The surface this binder covers is built from several strands, a loop that turns between two of them, and one side of a helix. It belongs to a HicB-like antitoxin domain-containing protein from Planctomycetota, and the binder is a nanobody. Nothing here is measured in a laboratory: a model predicts the structures and judges each edit's effect.

The target sequence: MQTFTVTIAKGEKFYIAQCKEHSNCFTQGKTIEEAIHNIKEVIELILEIKKPKIKVVLKEALVNAL

The starting nanobody: QLQLQESGPGLVKPSETLSLTCTVSGGSIRSDYYFWSWIRQPPGKGLEWIGHISGFGGSNYNPSLENRVTISVDTSKNQFSLKLSSVTAADTAVYYCARLRIPARFPGSIDYRGQGTLVTVSS

Structure prediction before any mutation:
Amino acid sequence: MQTFTVTIAKGEKFYIAQCKEHSNCFTQGKTIEEAIHNIKEVIELILEIKKPKIKVVLKEALVNAL
Amino acid sequence: QLQLQESGPGLVKPSETLSLTCTVSGGSIRSDYYFWSWIRQPPGKGLEWIGHISGFGGSNYNPSLENRVTISVDTSKNQFSLKLSSVTAADTAVYYCARLRIPARFPGSIDYRGQGTLVTVSS
């Protein structure tokens, strides 16, 4: 079973999650946990896969840079 | 009223870099609700998704293009841009910028799109 790479970054109000391997698979959540839950649901819906395995990569927002 | 407008050269020489800018008016590019996307349509072919970026810098690219494409955001100008390097005639297309909704539990969808700009790759 393929493991999907999910990047998560903070916006102003929500965490934005994107699947690297499938650019049409993305979501948002108020917490990292919610974003992870939601991206699994989106992957299941779009790719017609049950119980996708994901690898989570957290990214810092650019607003914290110089 | 939100509007998106593409700008940039309509003619690019092979091996050079295609560079386009999308100016967003009537709304802020910094949003938790939207990605900012580039798509293209080569002559006689369907739409091809190039990639998208959030107003906070997170990007994702079409794997077939990712080694040649960069999408950037300039929040001070309310603009986002496309750079596609090492172009060939296959990159000749109408290029559109677009706003892509980020729903929580549904597939995203484009709700606004620019008029498109033809970029021709030719000597």

Numbering runs sequentially along each chain and follows no antibody scheme. In the starting model, the binder's first recognition loop, CDR1, meets the target loop from Gly11 to Phe14. CDR2 lies near the target strand bearing Ile16 and Gln18, while CDR3 covers target Phe26 to Gln28 and reaches the helix at Glu41, Leu45 and Ile46. Each variant makes one edit to the incumbent, the best binder design so far, and is compared with it.

The first variant has tyrosine in place of Ile102, and it comes out far behind in the prediction. This CDR3 isoleucine rests against target Phe26, Thr27 and Gln28. With tyrosine the model finds no reliable pose, so there are no new contacts to read. A long aromatic side chain may simply overfill a space suited to a compact, branched one.

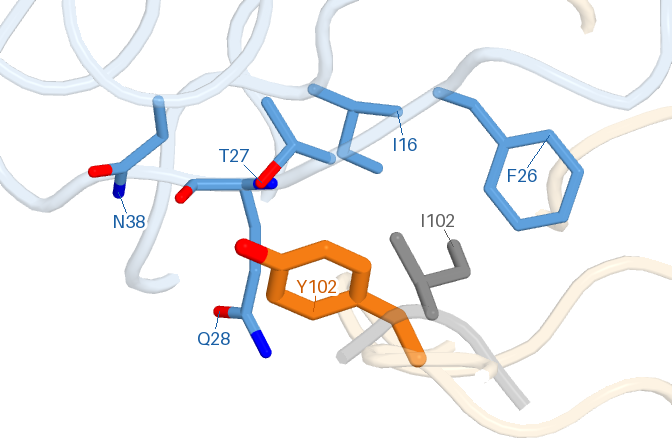
Tyrosine (orange) in place of Ile102 (gray), laid onto the incumbent's pose, with target residues including Phe26, Thr27 and Gln28 in blue. In every panel, a dashed line is a polar contact in that particular model; the text goes by what most predictions agree on, which may be fewer bonds.

Tyrosine in place of Gly55, in CDR2, is predicted to improve binding. Glycine makes no lasting contact, whereas tyrosine lies against target Glu12 and hydrogen-bonds to its backbone. The binder's neighboring Phe56 shifts from Glu12 toward target Ala9, Lys10 and Ala61, so the benefit may come from both the added ring and the rearrangement. This variant becomes the incumbent.

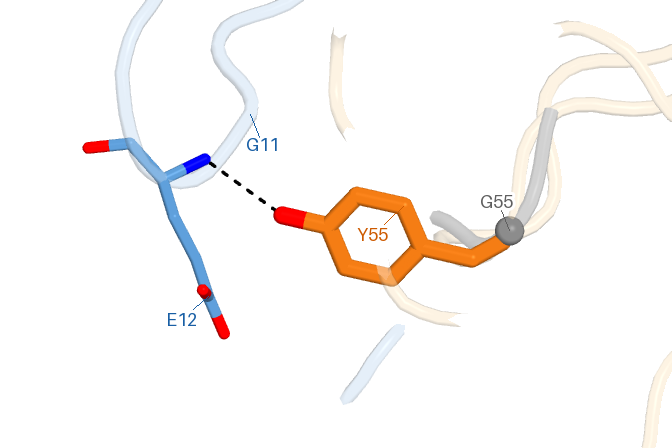
Tyrosine in place of Gly55, beside target Gly11 and Glu12.

With tyrosine in place of Asp32, the nanobody is far less likely to bind, by the model. The CDR1 aspartate nestles into the target loop and hydrogen-bonds to the backbone of Glu12, Lys13 and Phe14. The variant cannot be placed with confidence. A small carboxylate is well suited to gathering the backbone NH groups of a turn, which a bulky phenol probably cannot do.

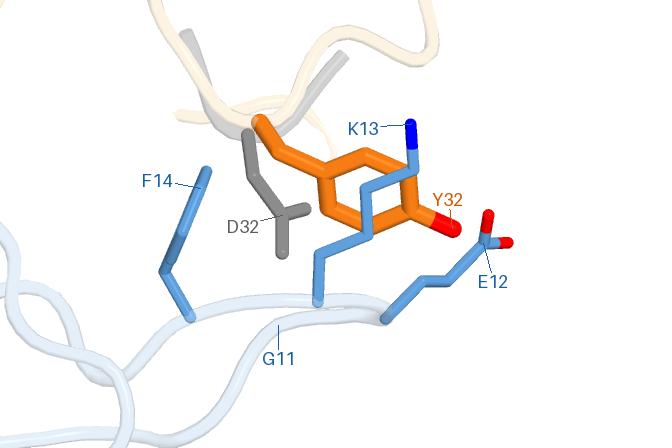
Tyrosine in place of Asp32, laid onto the incumbent's pose beside target Gly11 to Phe14.

Arginine in place of Ser59 is predicted to impair binding severely. The CDR2 serine only grazes target Gln18, yet the arginine variant has no dependable pose. Losing so light a contact does not explain the result, though arginine's length or positive charge might be unwelcome here.

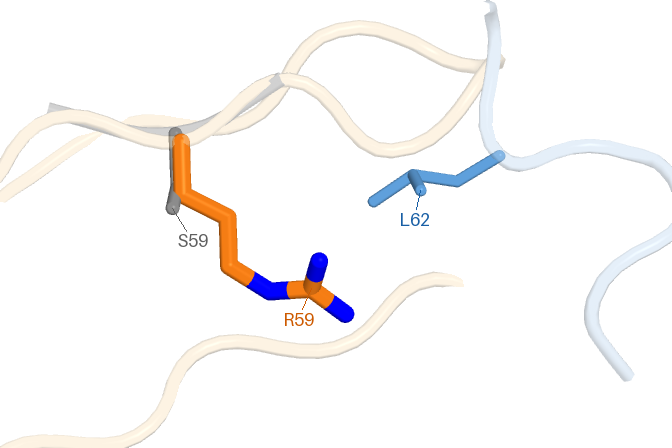
Arginine in place of Ser59, laid onto the incumbent's pose, with target Leu62.

Serine in place of Tyr33 comes out behind in the prediction. In CDR1, the tyrosine ring leans on target Phe14, which serine hardly reaches. The likely cost is the nonpolar surface that the two rings bury together.

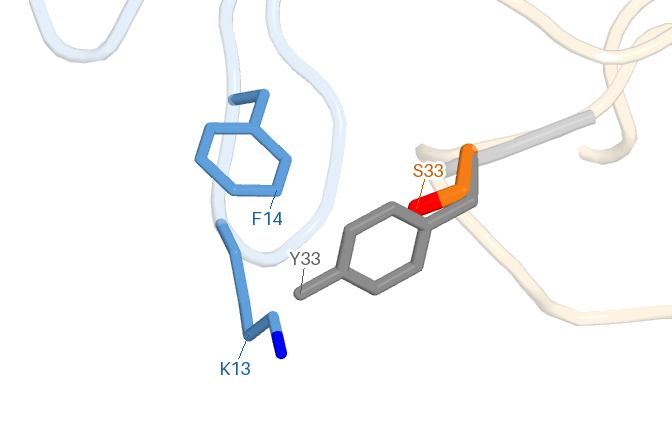
Serine in place of Tyr33, near target Lys13 and Phe14.

Tryptophan in place of Phe106 makes the design much less likely to bind, by the model. This CDR3 phenylalanine merely brushes Val42 and Leu45 on the target helix, but tryptophan leaves the pose uncertain. Perhaps the larger ring crowds the helix or reshapes CDR3. Light contact does not guarantee spare room.

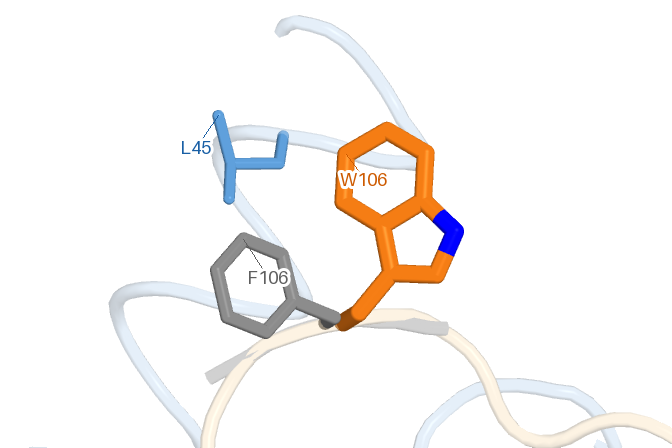
Tryptophan in place of Phe106, with target Leu45.

Glutamine in place of Gly58 comes out far ahead in the prediction. Where the CDR2 glycine just skims target Gln18, glutamine lies across Ala9, Ile16 and Gln18 and hydrogen-bonds to the backbone of Thr7 and Ile16. Binder Ser59 gains a backbone hydrogen bond to target Gln18, and binder Glu66 a salt bridge to target Lys20, while binder Phe35 and Asn60 lose their packing against target Gln18 and Ser23, respectively. The side chain appears to fill vacant space over neighboring strands. The new incumbent carries Tyr55 and Gln58.

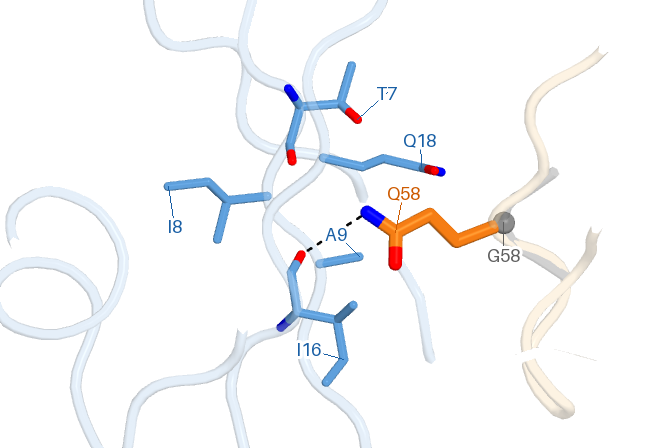
Glutamine in place of Gly58, with target Thr7, Ala9, Ile16 and Gln18.

Asparagine in place of Tyr33 is predicted to impair binding. It trades packing against target Phe14 for a hydrogen bond to target Gln28, and the salt bridge from binder Glu66 is lost too. Taken with serine, this suggests that a small polar group cannot replace the ring, even when it finds a partner.

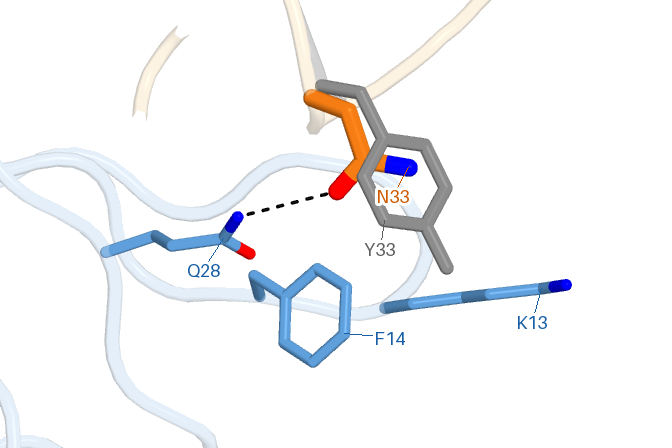
Asparagine in place of Tyr33, with target Lys13, Phe14 and Gln28.

A variant with asparagine in place of Arg105 falls far behind in the prediction. From CDR3, arginine lies along target Asn38 and forms a salt bridge with Glu41. Asparagine makes only glancing contact with target Thr27, Glu41, Val42 and Leu45. Holding this helix seems to take reach and positive charge, and the edit removes both.

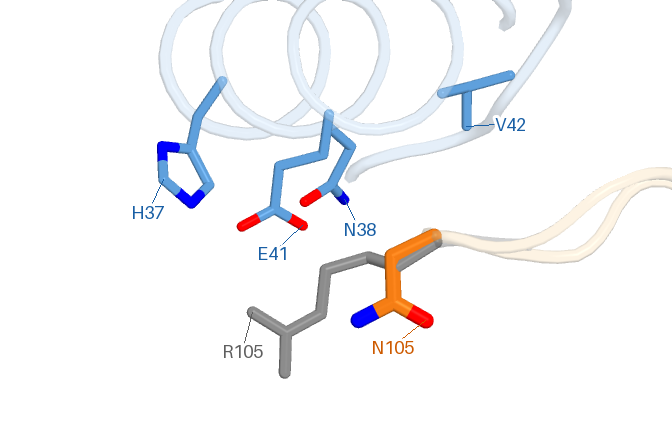
Asparagine in place of Arg105, facing target His37, Asn38, Glu41 and Val42.

Lysine in place of Gly108 leaves the nanobody less likely to bind, by the model. Glycine sits at the fringe of target Phe26, and lysine finds no stable partner. Elsewhere in CDR3, Pro103 and Ala104 lose their backbone hydrogen bonds to target Thr27, with Ala104 pairing instead with target Phe26. Binder Glu66 also loses its salt bridge. Glycine may matter here for the loop shape it permits.

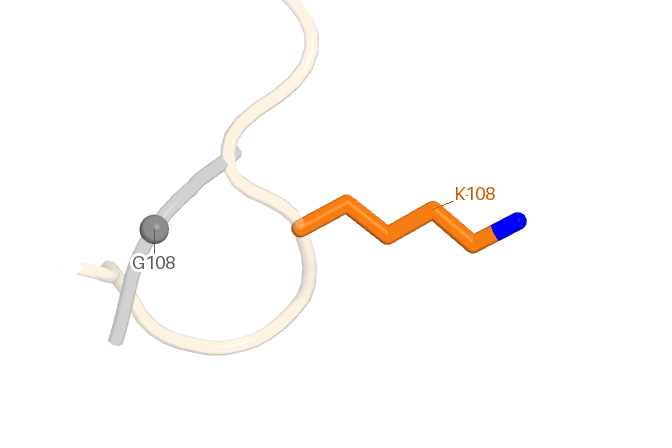
Lysine in place of Gly108, with the earlier binder laid onto the variant's pose and no target residue close enough to draw.

Histidine in place of Ala104 is predicted to impair binding greatly. The backbone hydrogen bond to target Thr27 survives, histidine adds packing against target Gln28, and binder Ile102 gains a backbone hydrogen bond to that same residue. These contacts do not explain the outcome, a reminder that added contacts need not make a better design.

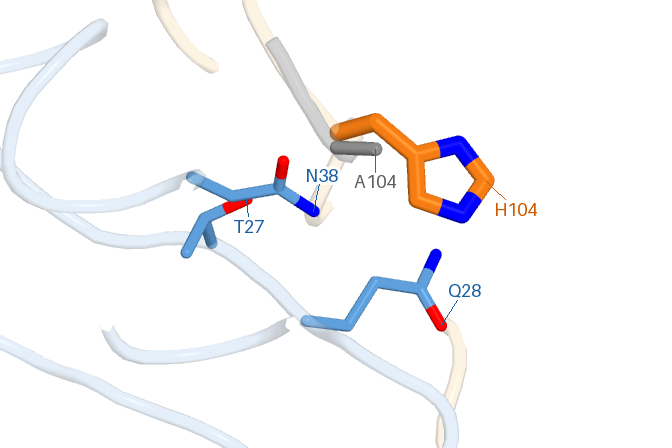
Histidine in place of Ala104, with target Thr27, Gln28 and Asn38.

Asparagine in place of Ser59 comes out about level in the prediction. Both residues hydrogen-bond to target Gln18 through their own backbone, which is presumably why this modest change of side chain matters little.

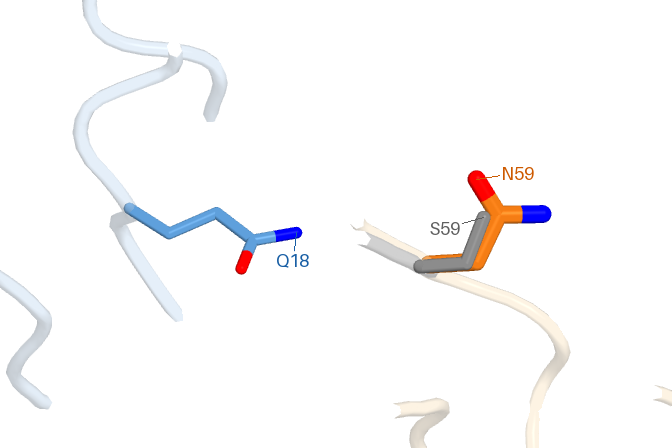
Asparagine in place of Ser59, beside target Gln18.

Proline in place of Ala104 leaves predicted binding essentially unchanged. It keeps the backbone hydrogen bond to target Thr27 and adds contact with Gln28, while binder Glu66 loses its salt bridge. Proline has no backbone NH, so its carbonyl must serve as the acceptor, and the loop apparently accommodates its rigid ring.

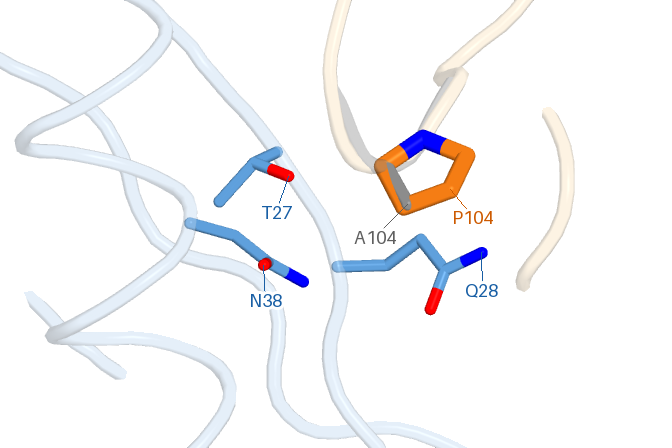
Proline in place of Ala104, with target Thr27, Gln28 and Asn38.

With glycine in place of Ala104, the design is far less likely to bind, by the model. The bond to target Thr27 remains, so the contacts offer no explanation. One reading that fits all the edits here is that the position needs a compact residue that restrains the backbone: alanine and proline qualify, whereas glycine is too flexible and histidine too large.

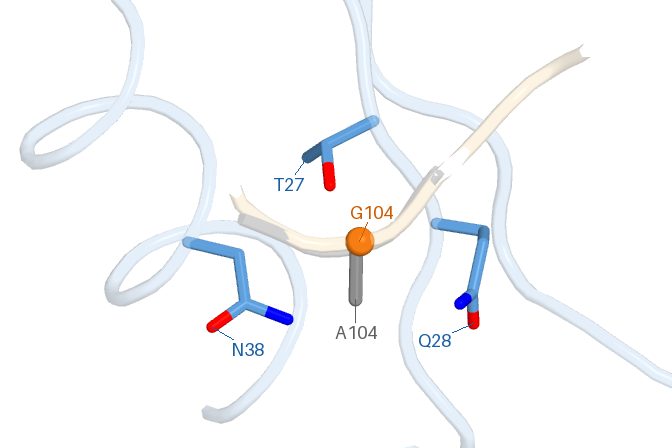
Glycine in place of Ala104, with target Thr27, Gln28 and Asn38.

Glutamate in place of Asn60 comes out behind in the prediction. The CDR2 asparagine hydrogen-bonds to the backbone of target Cys19. Glutamate instead touches target Gln18 and Lys20 and forms a salt bridge with the lysine. Meanwhile binder Glu66 loses its own bridge to that lysine, and target Gln18 loses its packing with binder Gln58 and its bond to Ser59. The new charge pair seems to displace more than it adds.

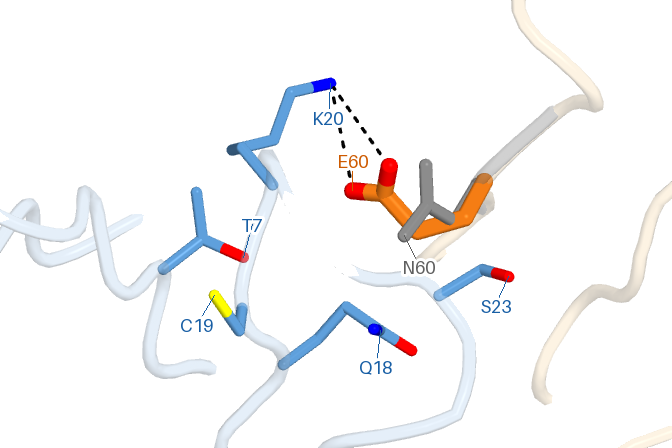
Glutamate in place of Asn60, near target Gln18, Cys19, Lys20 and Ser23.

Tyrosine in place of Gln58 is predicted to improve binding. The ring keeps glutamine's packing against target Ala9, Ile16 and Gln18 and extends it to Thr7, Ile8 and Lys59. Tyrosine hydrogen-bonds to both the side chain and backbone of target Thr7, and to the backbone of Gln18 rather than Ile16. Binder Phe35 regains contact with target Gln18, although the Glu66 salt bridge goes. A broad ring with a polar tip probably covers these strands more fully. The incumbent now carries Tyr55 and Tyr58.

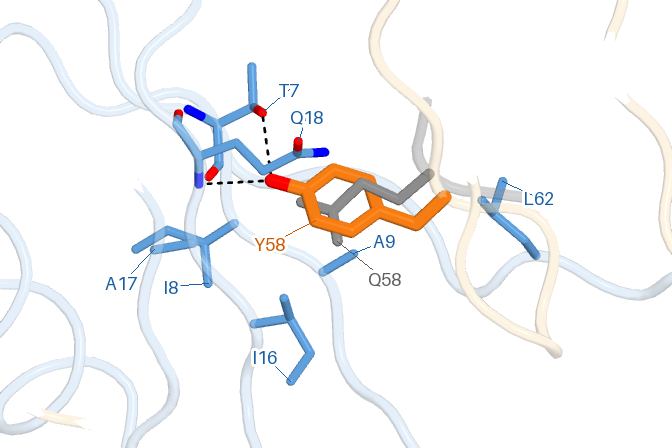
Tyrosine in place of Gln58, with target residues including Thr7 to Ala9 and Ile16 to Gln18.

Leucine in place of Phe56 puts the variant far behind in the prediction. Phenylalanine lies over target Ala9, Lys10, Gly11 and Ile16, while leucine makes only faint contact in that area. Its CDR2 neighbors suffer too: Tyr55 stops packing against target Glu12, and Tyr58 loses its hydrogen bonds to target Thr7. New packing by binder Asp32 and Asn60 does not compensate. The flat ring seems to seat the loop in a way that hydrophobicity alone cannot.

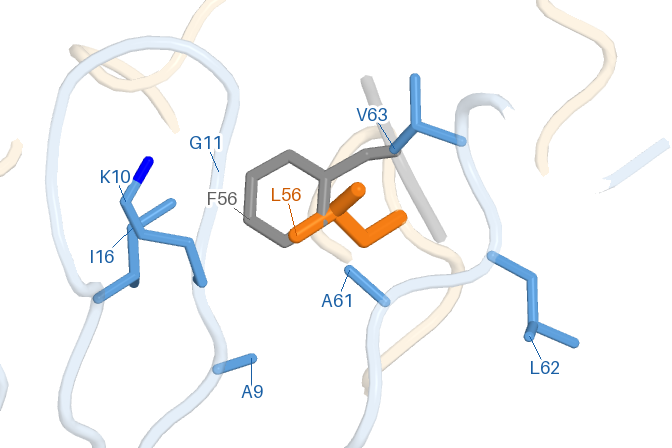
Leucine in place of Phe56, near target Ala9, Lys10, Gly11 and Ile16.

With tyrosine in place of Ser59, the nanobody is about as likely to bind as the incumbent, by the model. The backbone bond to target Gln18 persists, although binder Tyr58 loses contact with target Lys59. Since a large ring is tolerated, bulk alone probably does not explain the arginine result, but that edit belongs to an earlier incumbent with glycine at position 58.

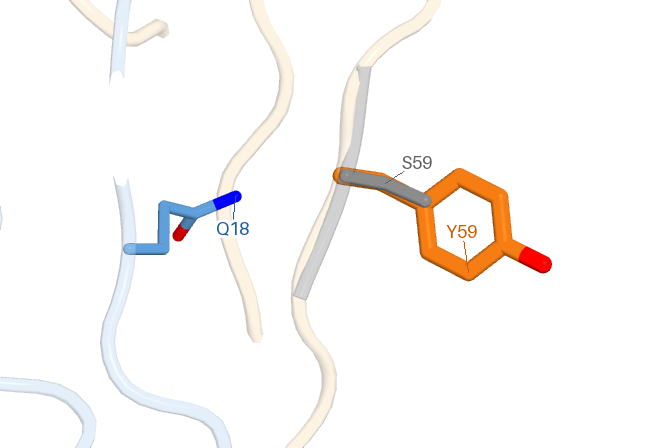
Tyrosine in place of Ser59, beside target Gln18.

Proline in place of Asp32 is predicted to impair binding severely. Aspartate holds the backbone of target Glu12, Lys13 and Phe14, and with proline the model settles on no trustworthy pose. Proline constrains the chain and, like tyrosine, lacks the carboxylate, whose loss is the simplest explanation common to both.

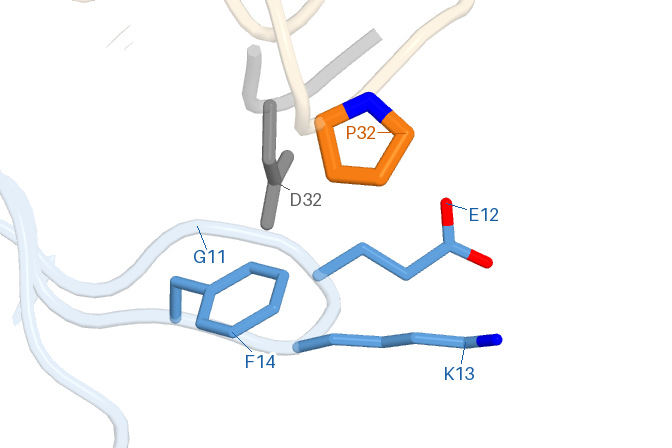
Proline in place of Asp32, with target Gly11 to Phe14.

The best design overall has tyrosine in place of Gly55 and tyrosine in place of Gly58. It comes out far ahead of the start in the prediction, and its interface is modelled with confidence.

Its sequence: QLQLQESGPGLVKPSETLSLTCTVSGGSIRSDYYFWSWIRQPPGKGLEWIGHISYFGYSNYNPSLENRVTISVDTSKNQFSLKLSSVTAADTAVYYCARLRIPARFPGSIDYRGQGTLVTVSS

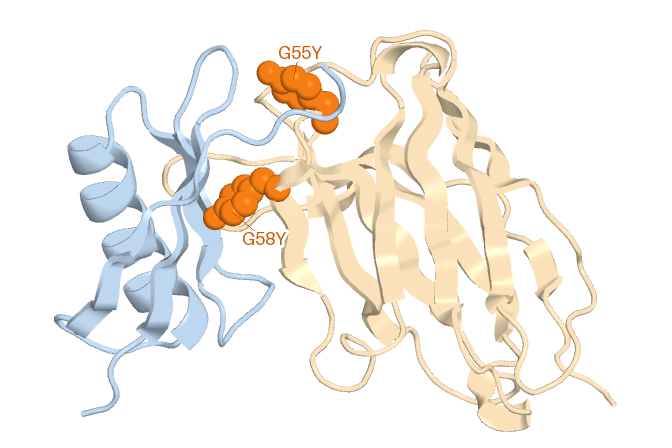
The whole final complex, with the target pale blue, the binder pale orange and the side chains that differ from the start as orange spheres.

Against this target, the predictions favor an aromatic CDR2. Tyr55 reaches target Glu12, Phe56 lays its ring over target Ala9 to Gly11, and position 58 spans the strands with a side chain that both packs and hydrogen-bonds, tyrosine ahead of glutamine. In CDR1 they favor Asp32 against the target loop's backbone and the Tyr33 ring against target Phe14. In CDR3 they favor compact Ile102 over target Phe26 to Gln28, alanine or proline at 104, and the long, positive Arg105 opposite target Glu41. Binder position 59 works through its backbone and accepts serine, asparagine or tyrosine.

The predictions argue against removing the binder's carboxylate at 32, its rings at 33 and 56, or its arginine at 105. They also disfavor larger aromatic residues at 102, 104 and 106, glycine at 104, and the added charges of arginine at 59, glutamate at 60 and lysine at 108. The edits they reward extend CDR2 onto nearby target surface while leaving the anchors in CDR1 and CDR3 intact.